# Nanobody substitutions against a bacterial YEATS domain-containing protein

The target is a bacterial YEATS domain-containing protein.

Target sequence: MNLRLRNAWKYTGDDLWDWRVFLEDDGTGDLDEVEWVEYLLHPTFPQPRRIRKDRDSQFSLSTRGWGVFLIRAFAHTRDGEKIKLQHQLHLSYDPEEGETD

Starting nanobody, numbered sequentially: QVQLVESGGGLVQAGGSLRLSCAASRRASEFAAVAWFRQAPGKEREFVAKIAALGDRTTYGDSVKGRFTISRDNAEYLVYLQMDSLKPEDTAVYYCAARGGPPGPGGSEEYQYWGQGTQVTVSS

Predicted complex (target, then binder):
Amino acid sequence: MNLRLRNAWKYTGDDLWDWRVFLEDDGTGDLDEVEWVEYLLHPTFPQPRRIRKDRDSQFSLSTRGWGVFLIRAFAHTRDGEKIKLQHQLHLSYDPEEGETD
Amino acid sequence: QVQLVESGGGLVQAGGSLRLSCAASRRASEFAAVAWFRQAPGKEREFVAKIAALGDRTTYGDSVKGRFTISRDNAEYLVYLQMDSLKPEDTAVYYCAARGGPPGPGGSEEYQYWGQGTQVTVSS
């Protein structure tokens, strides 16, 4: 199964970013086999376990912050598999580097 | 509990240098930014310099640009302000401040944590 996490961000000034993390299948269609995603954020977030079920948004989680950390997630497939995923959150001050799709 | 303690202030002649230190009870990278402010008698508090956790990005107030340098040590418990080419107009109480908690949603745009201040006096 070809699944990975990516992130996009927008710098909003004062060393703060809006950012989102989402699931990607690189065109294989494997996203259609995912039922829901659980994200495990840094322990300092309120409710650091976040559940996303919206396939149309690629199971996107949007939030706001300033620090970077290793995002962990589990993709739960329709056939009952639990796929472990990791992604190093990337943020930048460069306005030309924003969204990476 | 977050504690910030400034040191290194004193009396110096114009053209001289001082190095201020801010000792933090937490690593500087656990804040969105650590900054120096100053307040002279009868004046409003003025931003001097900050260092952000991400990329160690530094920012300076216009009145100190090119003369002051903010940095932090490898262990990240100390933030320094190197002040060169000091002028009598730099005379003030200098405060260390920190904003934002650990990385998480809704990081504050205001500085929540402040030291007690250290006096810098630049004589003519």
């Amino acid at each position: 199964m070809n699944l990975r996490l990516r992130n996009a961000w927008k710098y909003t000034g004062d060393d703060l970013w809006d950012w989102r993390v989402f699931l990607e299948d690189d065109g294989t269609g494997d996203l259609d086999e995912v039922e829901w995603v659980e994200y495990l954020l840094h322990p300092t977030f309120p409710q650091p376990r976040r559940i996303r079920k919206d396939r149309d948004s690629q199971f996107s989680l949007s939030t706001r912050g300033w620090g970077v950390f290793l995002i962990r997630a589990f993709a739960h497939t329709r056939d009952g598999e639990k796929i472990k995923l990791q992604h190093q959150l990337h943020l930048s001050y460069d306005p030309e580097e924003g969204e990476t799709d | 509990q977050v504690q910030l303690v400034e040191s290194g202030g004193g009396l110096v002649q114009a053209g001289g240098s001082l190095r201020l230190s801010c000792a933090a009870s937490r690593r500087a990278s656990e804040f969105a930014a650590v900054a120096w402010f100053r307040q002279a008698p009868g004046k409003e508090r003025e931003f001097v310099a900050k260092i952000a956790a991400l990329g160690d990005r530094t920012t300076y107030g216009d009145s100190v640009k090119g003369r002051f340098t903010i940095s932090r040590d490898n262990a990240e418990y100390l933030v320094y302000l190197q002040m060169d080419s000091l002028k009598p107009e730099d005379t003030a109480v200098y405060y260390c401040a920190a904003r934002g908690g650990p990385p998480g949603p809704g990081g504050s745009e205001e500085y929540q944590y402040w030291g007690q201040g250290t006096q810098v006096t630049v004589s003519s």

All structures and outcomes here are computed, so every statement about binding is a prediction rather than a measurement.

## CDR2 and CDR3

The first variant is L54F/E109M. In CDR2, Leu54 rests against the target's Trp17, Val68, Leu91 and Tyr93. In CDR3, Glu109 touches target Leu16 and forms a salt bridge with Arg64, but lies near the like-charged Asp14. Predicted affinity is essentially unchanged, and the starting design remains the template. Phe54 keeps the same neighbours, while Met109 gives up both attraction and repulsion and touches Leu16 and Trp66, so gains and losses may cancel.

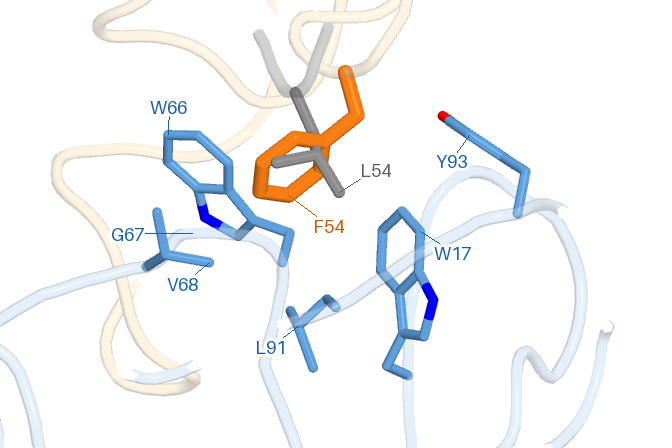
L54F beside target Trp17, Val68, Leu91 and Tyr93, with the old side chain gray, the new one orange and target residues blue. Throughout, dashed lines are the polar contacts of just the one model drawn; the text counts only contacts that most of the models share.

L54V/R99M shortens that same leucine and replaces CDR3's Arg99, which hydrogen-bonds to the backbone of target Asp14 and pairs with Asp15. Predicted binding is much weaker, with no reliable placement of the nanobody. Methionine cannot reproduce arginine's polar interactions, and valine may underfill the hydrophobic patch; either could be responsible.

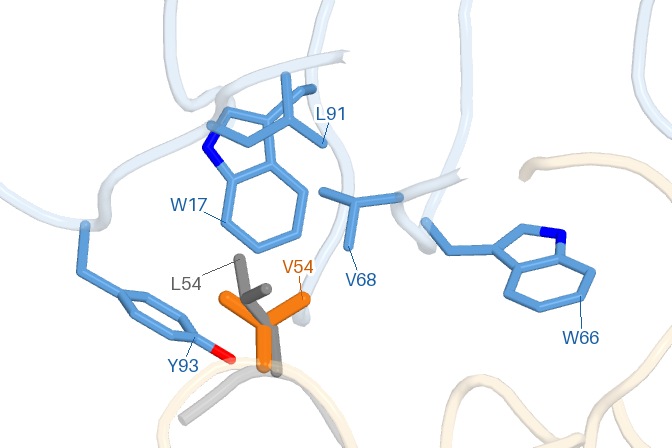
L54V near target Trp17, Val68, Leu91 and Tyr93.

P103G/S108G puts two glycines into CDR3. Pro103 lies against target His42, Trp66 and Gly67 and makes a backbone hydrogen bond to Thr44, whereas Ser108 has no lasting contact. Predicted affinity increases greatly, and this becomes the template. The pose shifts: Gly103 keeps the Thr44 bond, Pro102 reaches His42, Arg99 meets Trp66 and Lys50 gains a salt bridge to Asp14, although some other contacts go. Added flexibility may let the loop settle better, but neither glycine is tested alone.

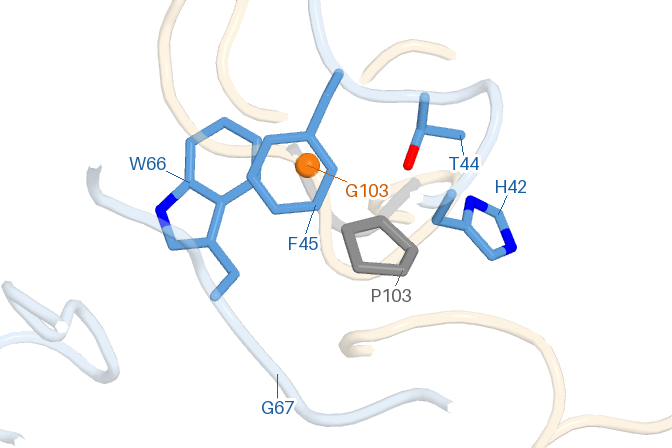
P103G among target His42, Thr44, Trp66 and Gly67.

## Around the target's Asp14 and Asp15

In K50N/G101Q, the outgoing CDR2 lysine forms salt bridges with both target aspartates, and Gly101 only grazes His42, Thr44 and Trp66. The pair is expected to reduce affinity sharply, and the binding pose becomes uncertain. Plausibly, neutral asparagine forfeits the charge pairing, or glutamine hinders a loop shape that needs glycine.

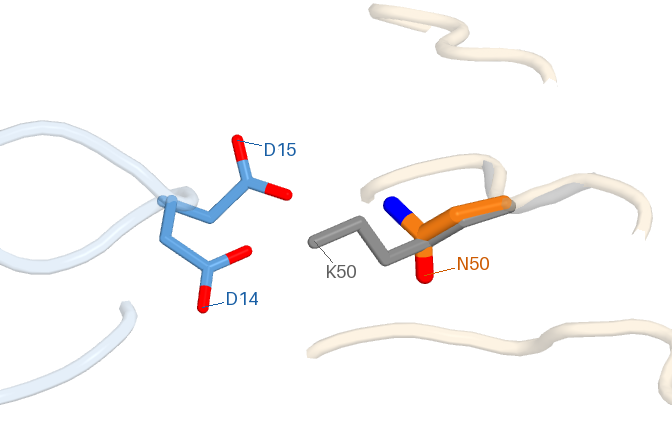
K50N by target Asp14 and Asp15, with the variant overlaid on the template's pose.

A33V/E110D changes CDR1's Ala33, which makes no steady contact, and CDR3's Glu110, which sits near the like-charged target Asp14. Predicted binding is stronger, so both substitutions are carried forward. Val33 now touches Asp15, while Asp110 stays close to Asp14. Arg99 regains its hydrogen bond to the Asp14 backbone and adds a salt bridge to that residue, and the nanobody's Gln112 reaches Trp66. The benefit may come from this closer overall fit.

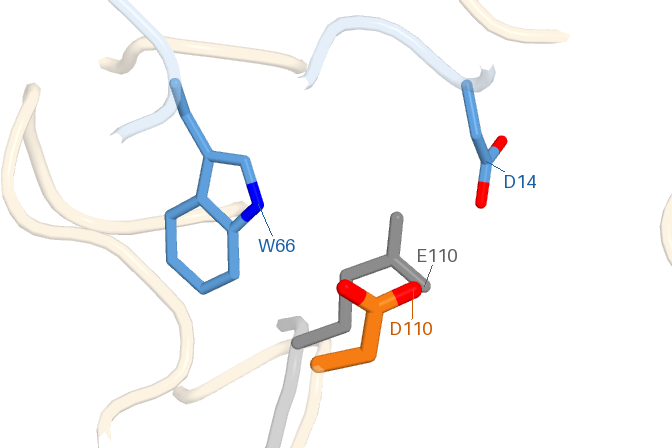
E110D with target Asp14 and Trp66.

## CDR3 along the target's His42 and Trp66

R99L/P102M replaces Arg99, with its links to target Asp14 and Trp66, and Pro102, which nestles among His42, Phe45, Gly67 and Phe69 and shares a backbone hydrogen bond with Trp66. Predicted affinity drops steeply, leaving no dependable pose. Leucine lacks arginine's charge and methionine lacks proline's rigid ring, and either loss could matter.

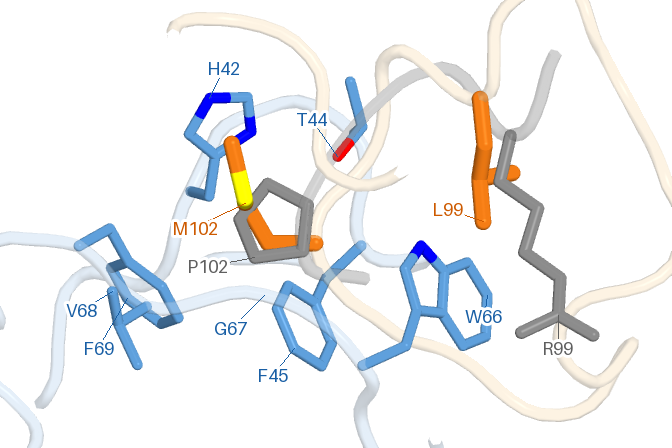
R99L/P102M, shown with target His42, Phe45, Trp66 and Phe69.

P102F/G104I enlarges that proline along with Gly104, which just brushes target Phe45, Arg64, Gly65 and Trp66. This is expected to reduce affinity greatly, and the complex cannot be modelled with confidence. Phenylalanine may be too large for the proline's niche, though isoleucine's share is unknown.

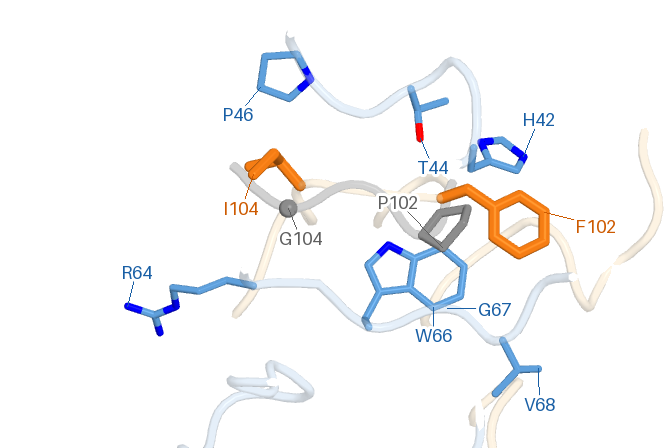
P102F/G104I near target His42, Arg64, Trp66 and Gly67.

G101P alters only Gly101, now in faint contact with target Thr44 and Trp66. Predicted binding is far weaker. Pro101 does touch Thr44 and makes a backbone hydrogen bond to Trp66, but Pro102 loses Phe69, and Arg99 and Pro105 lose Trp66. Stiffening the backbone here probably pulls neighbouring residues out of place.

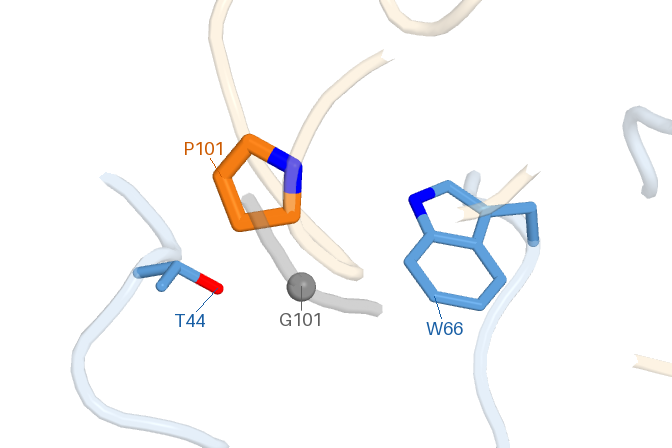
G101P beside target Thr44 and Trp66.

P102Y/D110I swaps the proline by target His42 and Phe69 for tyrosine and removes the negative charge near Asp14. Predicted affinity decreases markedly, and no convincing pose emerges. Any relief of repulsion may be outweighed by crowding at position 102, although isoleucine could itself be harmful.

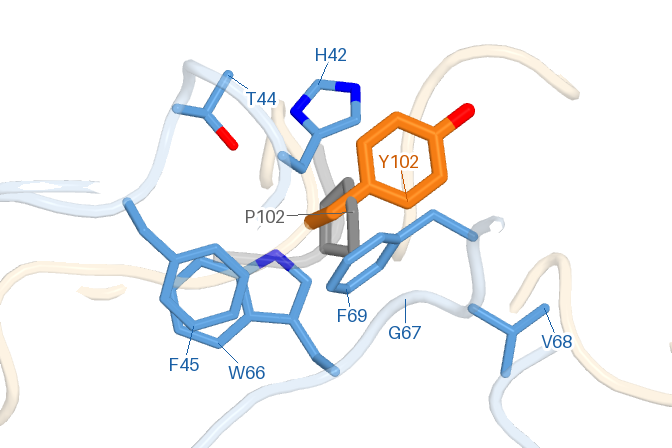
P102Y among target His42, Phe45, Trp66 and Phe69.

## Beside the target's Asp15, Arg64 and Tyr93

A52K introduces a positive charge in CDR2, where Ala52 lightly touches target Asp15 and Tyr93. The substitution is expected to reduce affinity severely, and the nanobody's position is left unresolved. Despite the nearby acid, there may be no room for a long side chain, or too much positive charge alongside Lys50.

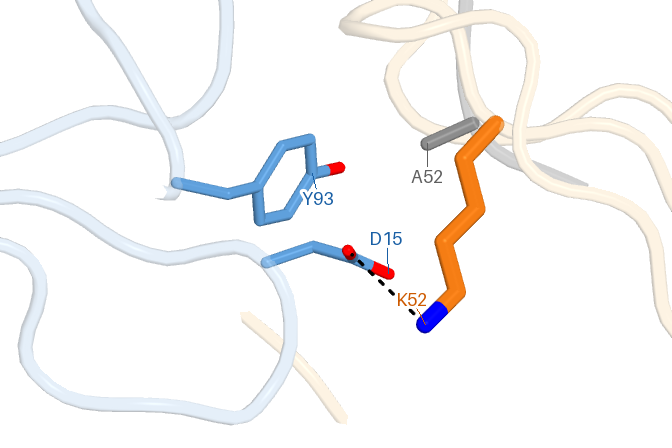
A52K near target Asp15 and Tyr93.

G104Y places an aromatic ring where the glycine skims target Phe45, Arg64, Gly65 and Trp66. Predicted affinity increases, making this the new template. Tyr104 lies against Leu16, Arg64 and Trp66, a surface well suited to a flat ring, which probably explains the gain. Lys50 and Arg99 lose their salt bridges to Asp14, but Asp110 also no longer sits near it.

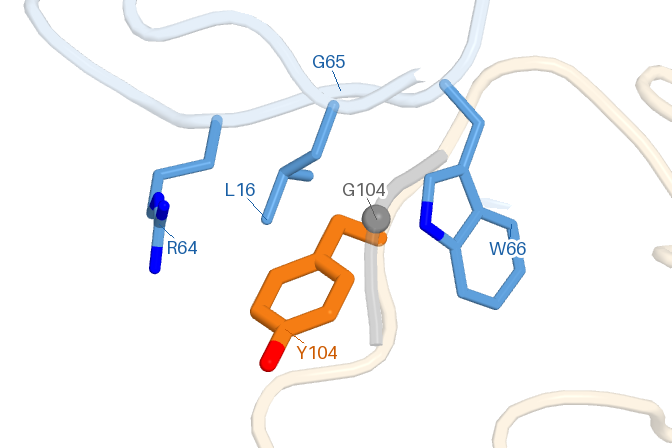
G104Y with target Leu16, Arg64 and Trp66.

V33Y/R57M changes Val33, which touches target Asp15, and CDR2's Arg57, which leans on Tyr93. Predicted binding is considerably weaker. Tyr33 adds a hydrogen bond to Asp15 and Met57 still meets Tyr93, yet Arg99 loses its bond to the Asp14 backbone, and Pro105 and Gln112 leave Trp66. The bulkier tyrosine may displace CDR3, though losing arginine's charge could also contribute.

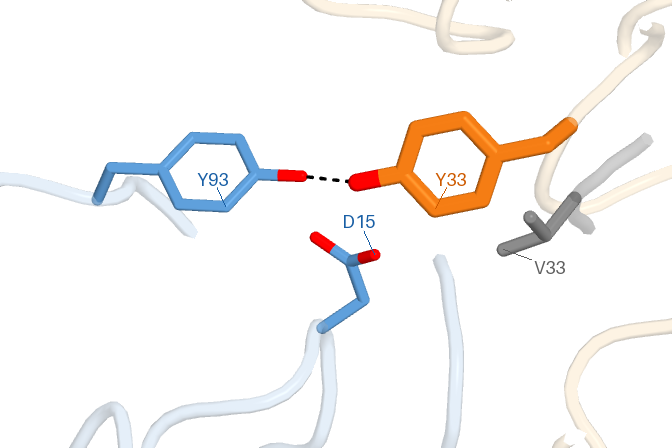
V33Y near target Asp15 and Tyr93.

## The tip of CDR3

P102F/Y104L replaces both the proline beside target His42 and Phe69 and the tyrosine against Leu16, Arg64 and Trp66. Predicted affinity falls a long way, with no trustworthy pose. Phenylalanine may again fit poorly, and leucine may cover less surface than tyrosine.

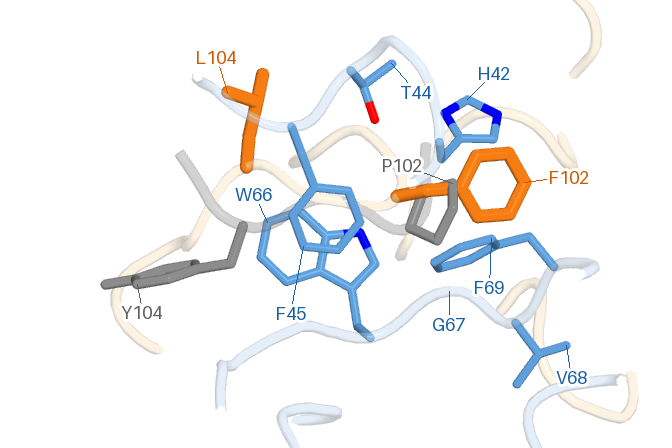
P102F/Y104L, shown with target His42, Phe45, Trp66 and Phe69.

G103M adds a side chain to Gly103, whose backbone hydrogen-bonds to target Thr44. It is expected to reduce affinity substantially. Met103 touches Thr44, Phe45 and Pro46, but the hydrogen bond is gone. The extra nonpolar contact apparently cannot replace the backbone geometry that glycine allows.

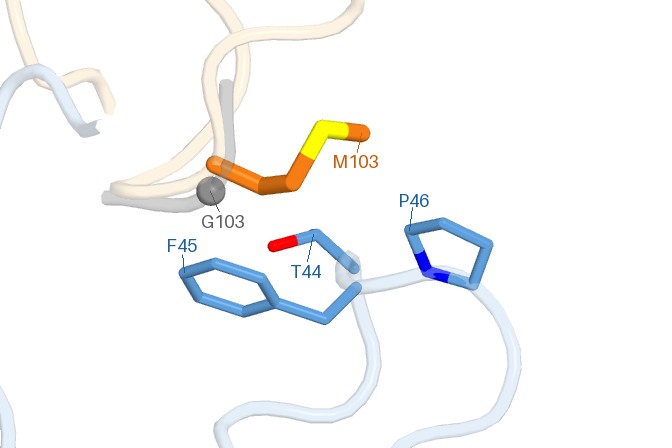
G103M against target Thr44, Phe45 and Pro46.

G100S/P105W changes Gly100, only marginally in touch with target Thr44, and Pro105, which rests on Trp66. Predicted binding is much weaker. Ser100 remains at the fringe of Thr44, while Trp105 contacts Pro46 instead of Trp66. Leaving Trp66 may be costly, and both substitutions could disturb the loop's shape.

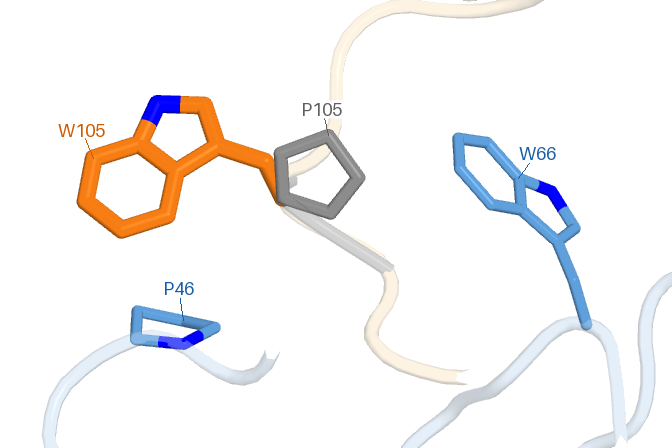
G100S/P105W at position 105, with target Pro46 and Trp66.

G101T/P102R replaces the glycine that grazes target Thr44 and Trp66 and the proline that sits among His42, Phe45, Gly67 and Phe69. Predicted affinity decreases sharply, and the pose is again uncertain. Threonine may restrict the backbone, while a long, charged arginine seems ill suited to a compact, largely aromatic niche.

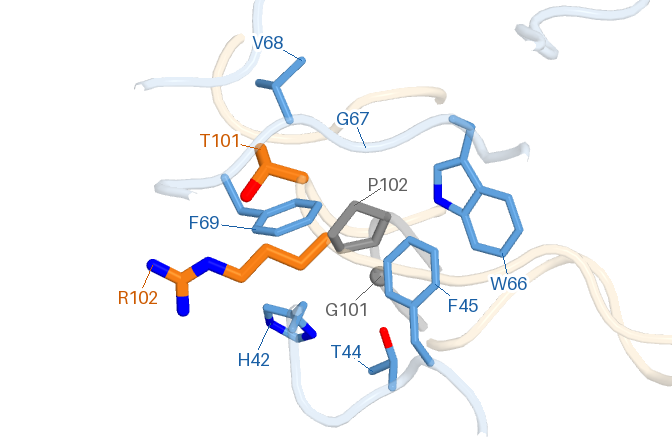
G101T/P102R near target His42, Thr44, Trp66 and Phe69.

## What this target wants

The best design overall carries A33V/P103G/G104Y/S108G/E110D. Its interface is confidently modelled, and its predicted binding is far stronger than that of the starting nanobody.

Final sequence: QVQLVESGGGLVQAGGSLRLSCAASRRASEFAVVAWFRQAPGKEREFVAKIAALGDRTTYGDSVKGRFTISRDNAEYLVYLQMDSLKPEDTAVYYCAARGGPGYPGGGEDYQYWGQGTQVTVSS

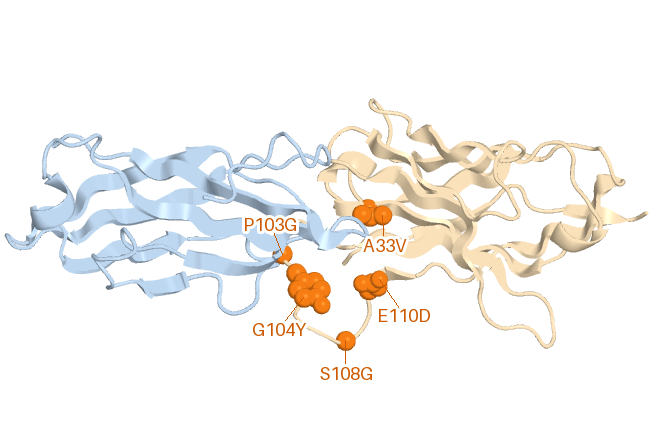
The final complex, with the target pale blue, the nanobody pale orange and side chains that differ from the start as orange spheres.

The predictions favor a binder gathered around the target's Trp66, which meets nanobody Ala32, Arg99, Pro102, Tyr104, Pro105 and Gln112. CDR3 does best with glycine at 101, a compact proline at 102, glycine at 103 bonding to target Thr44, and an aromatic tyrosine at 104 against Leu16, Arg64 and Trp66. Every variant replacing Pro102 fares far worse, though each also carries a second substitution.

At the target's acidic loop, the predictions favor Lys50 pairing with Asp15, Arg99 bonding to the Asp14 backbone, and a modest side chain such as valine at 33. The target's Trp17, Val68, Leu91 and Tyr93 suit a sizeable hydrophobic residue at 54, leucine or possibly phenylalanine, with Arg57 alongside Tyr93.

The changes to avoid are lysine at 52, proline at 101 and methionine at 103, and probably also bulk at 33, 102 or 105 and neutral replacements for Lys50 or Arg99. In these models, a new contact seldom pays if it unsettles CDR3.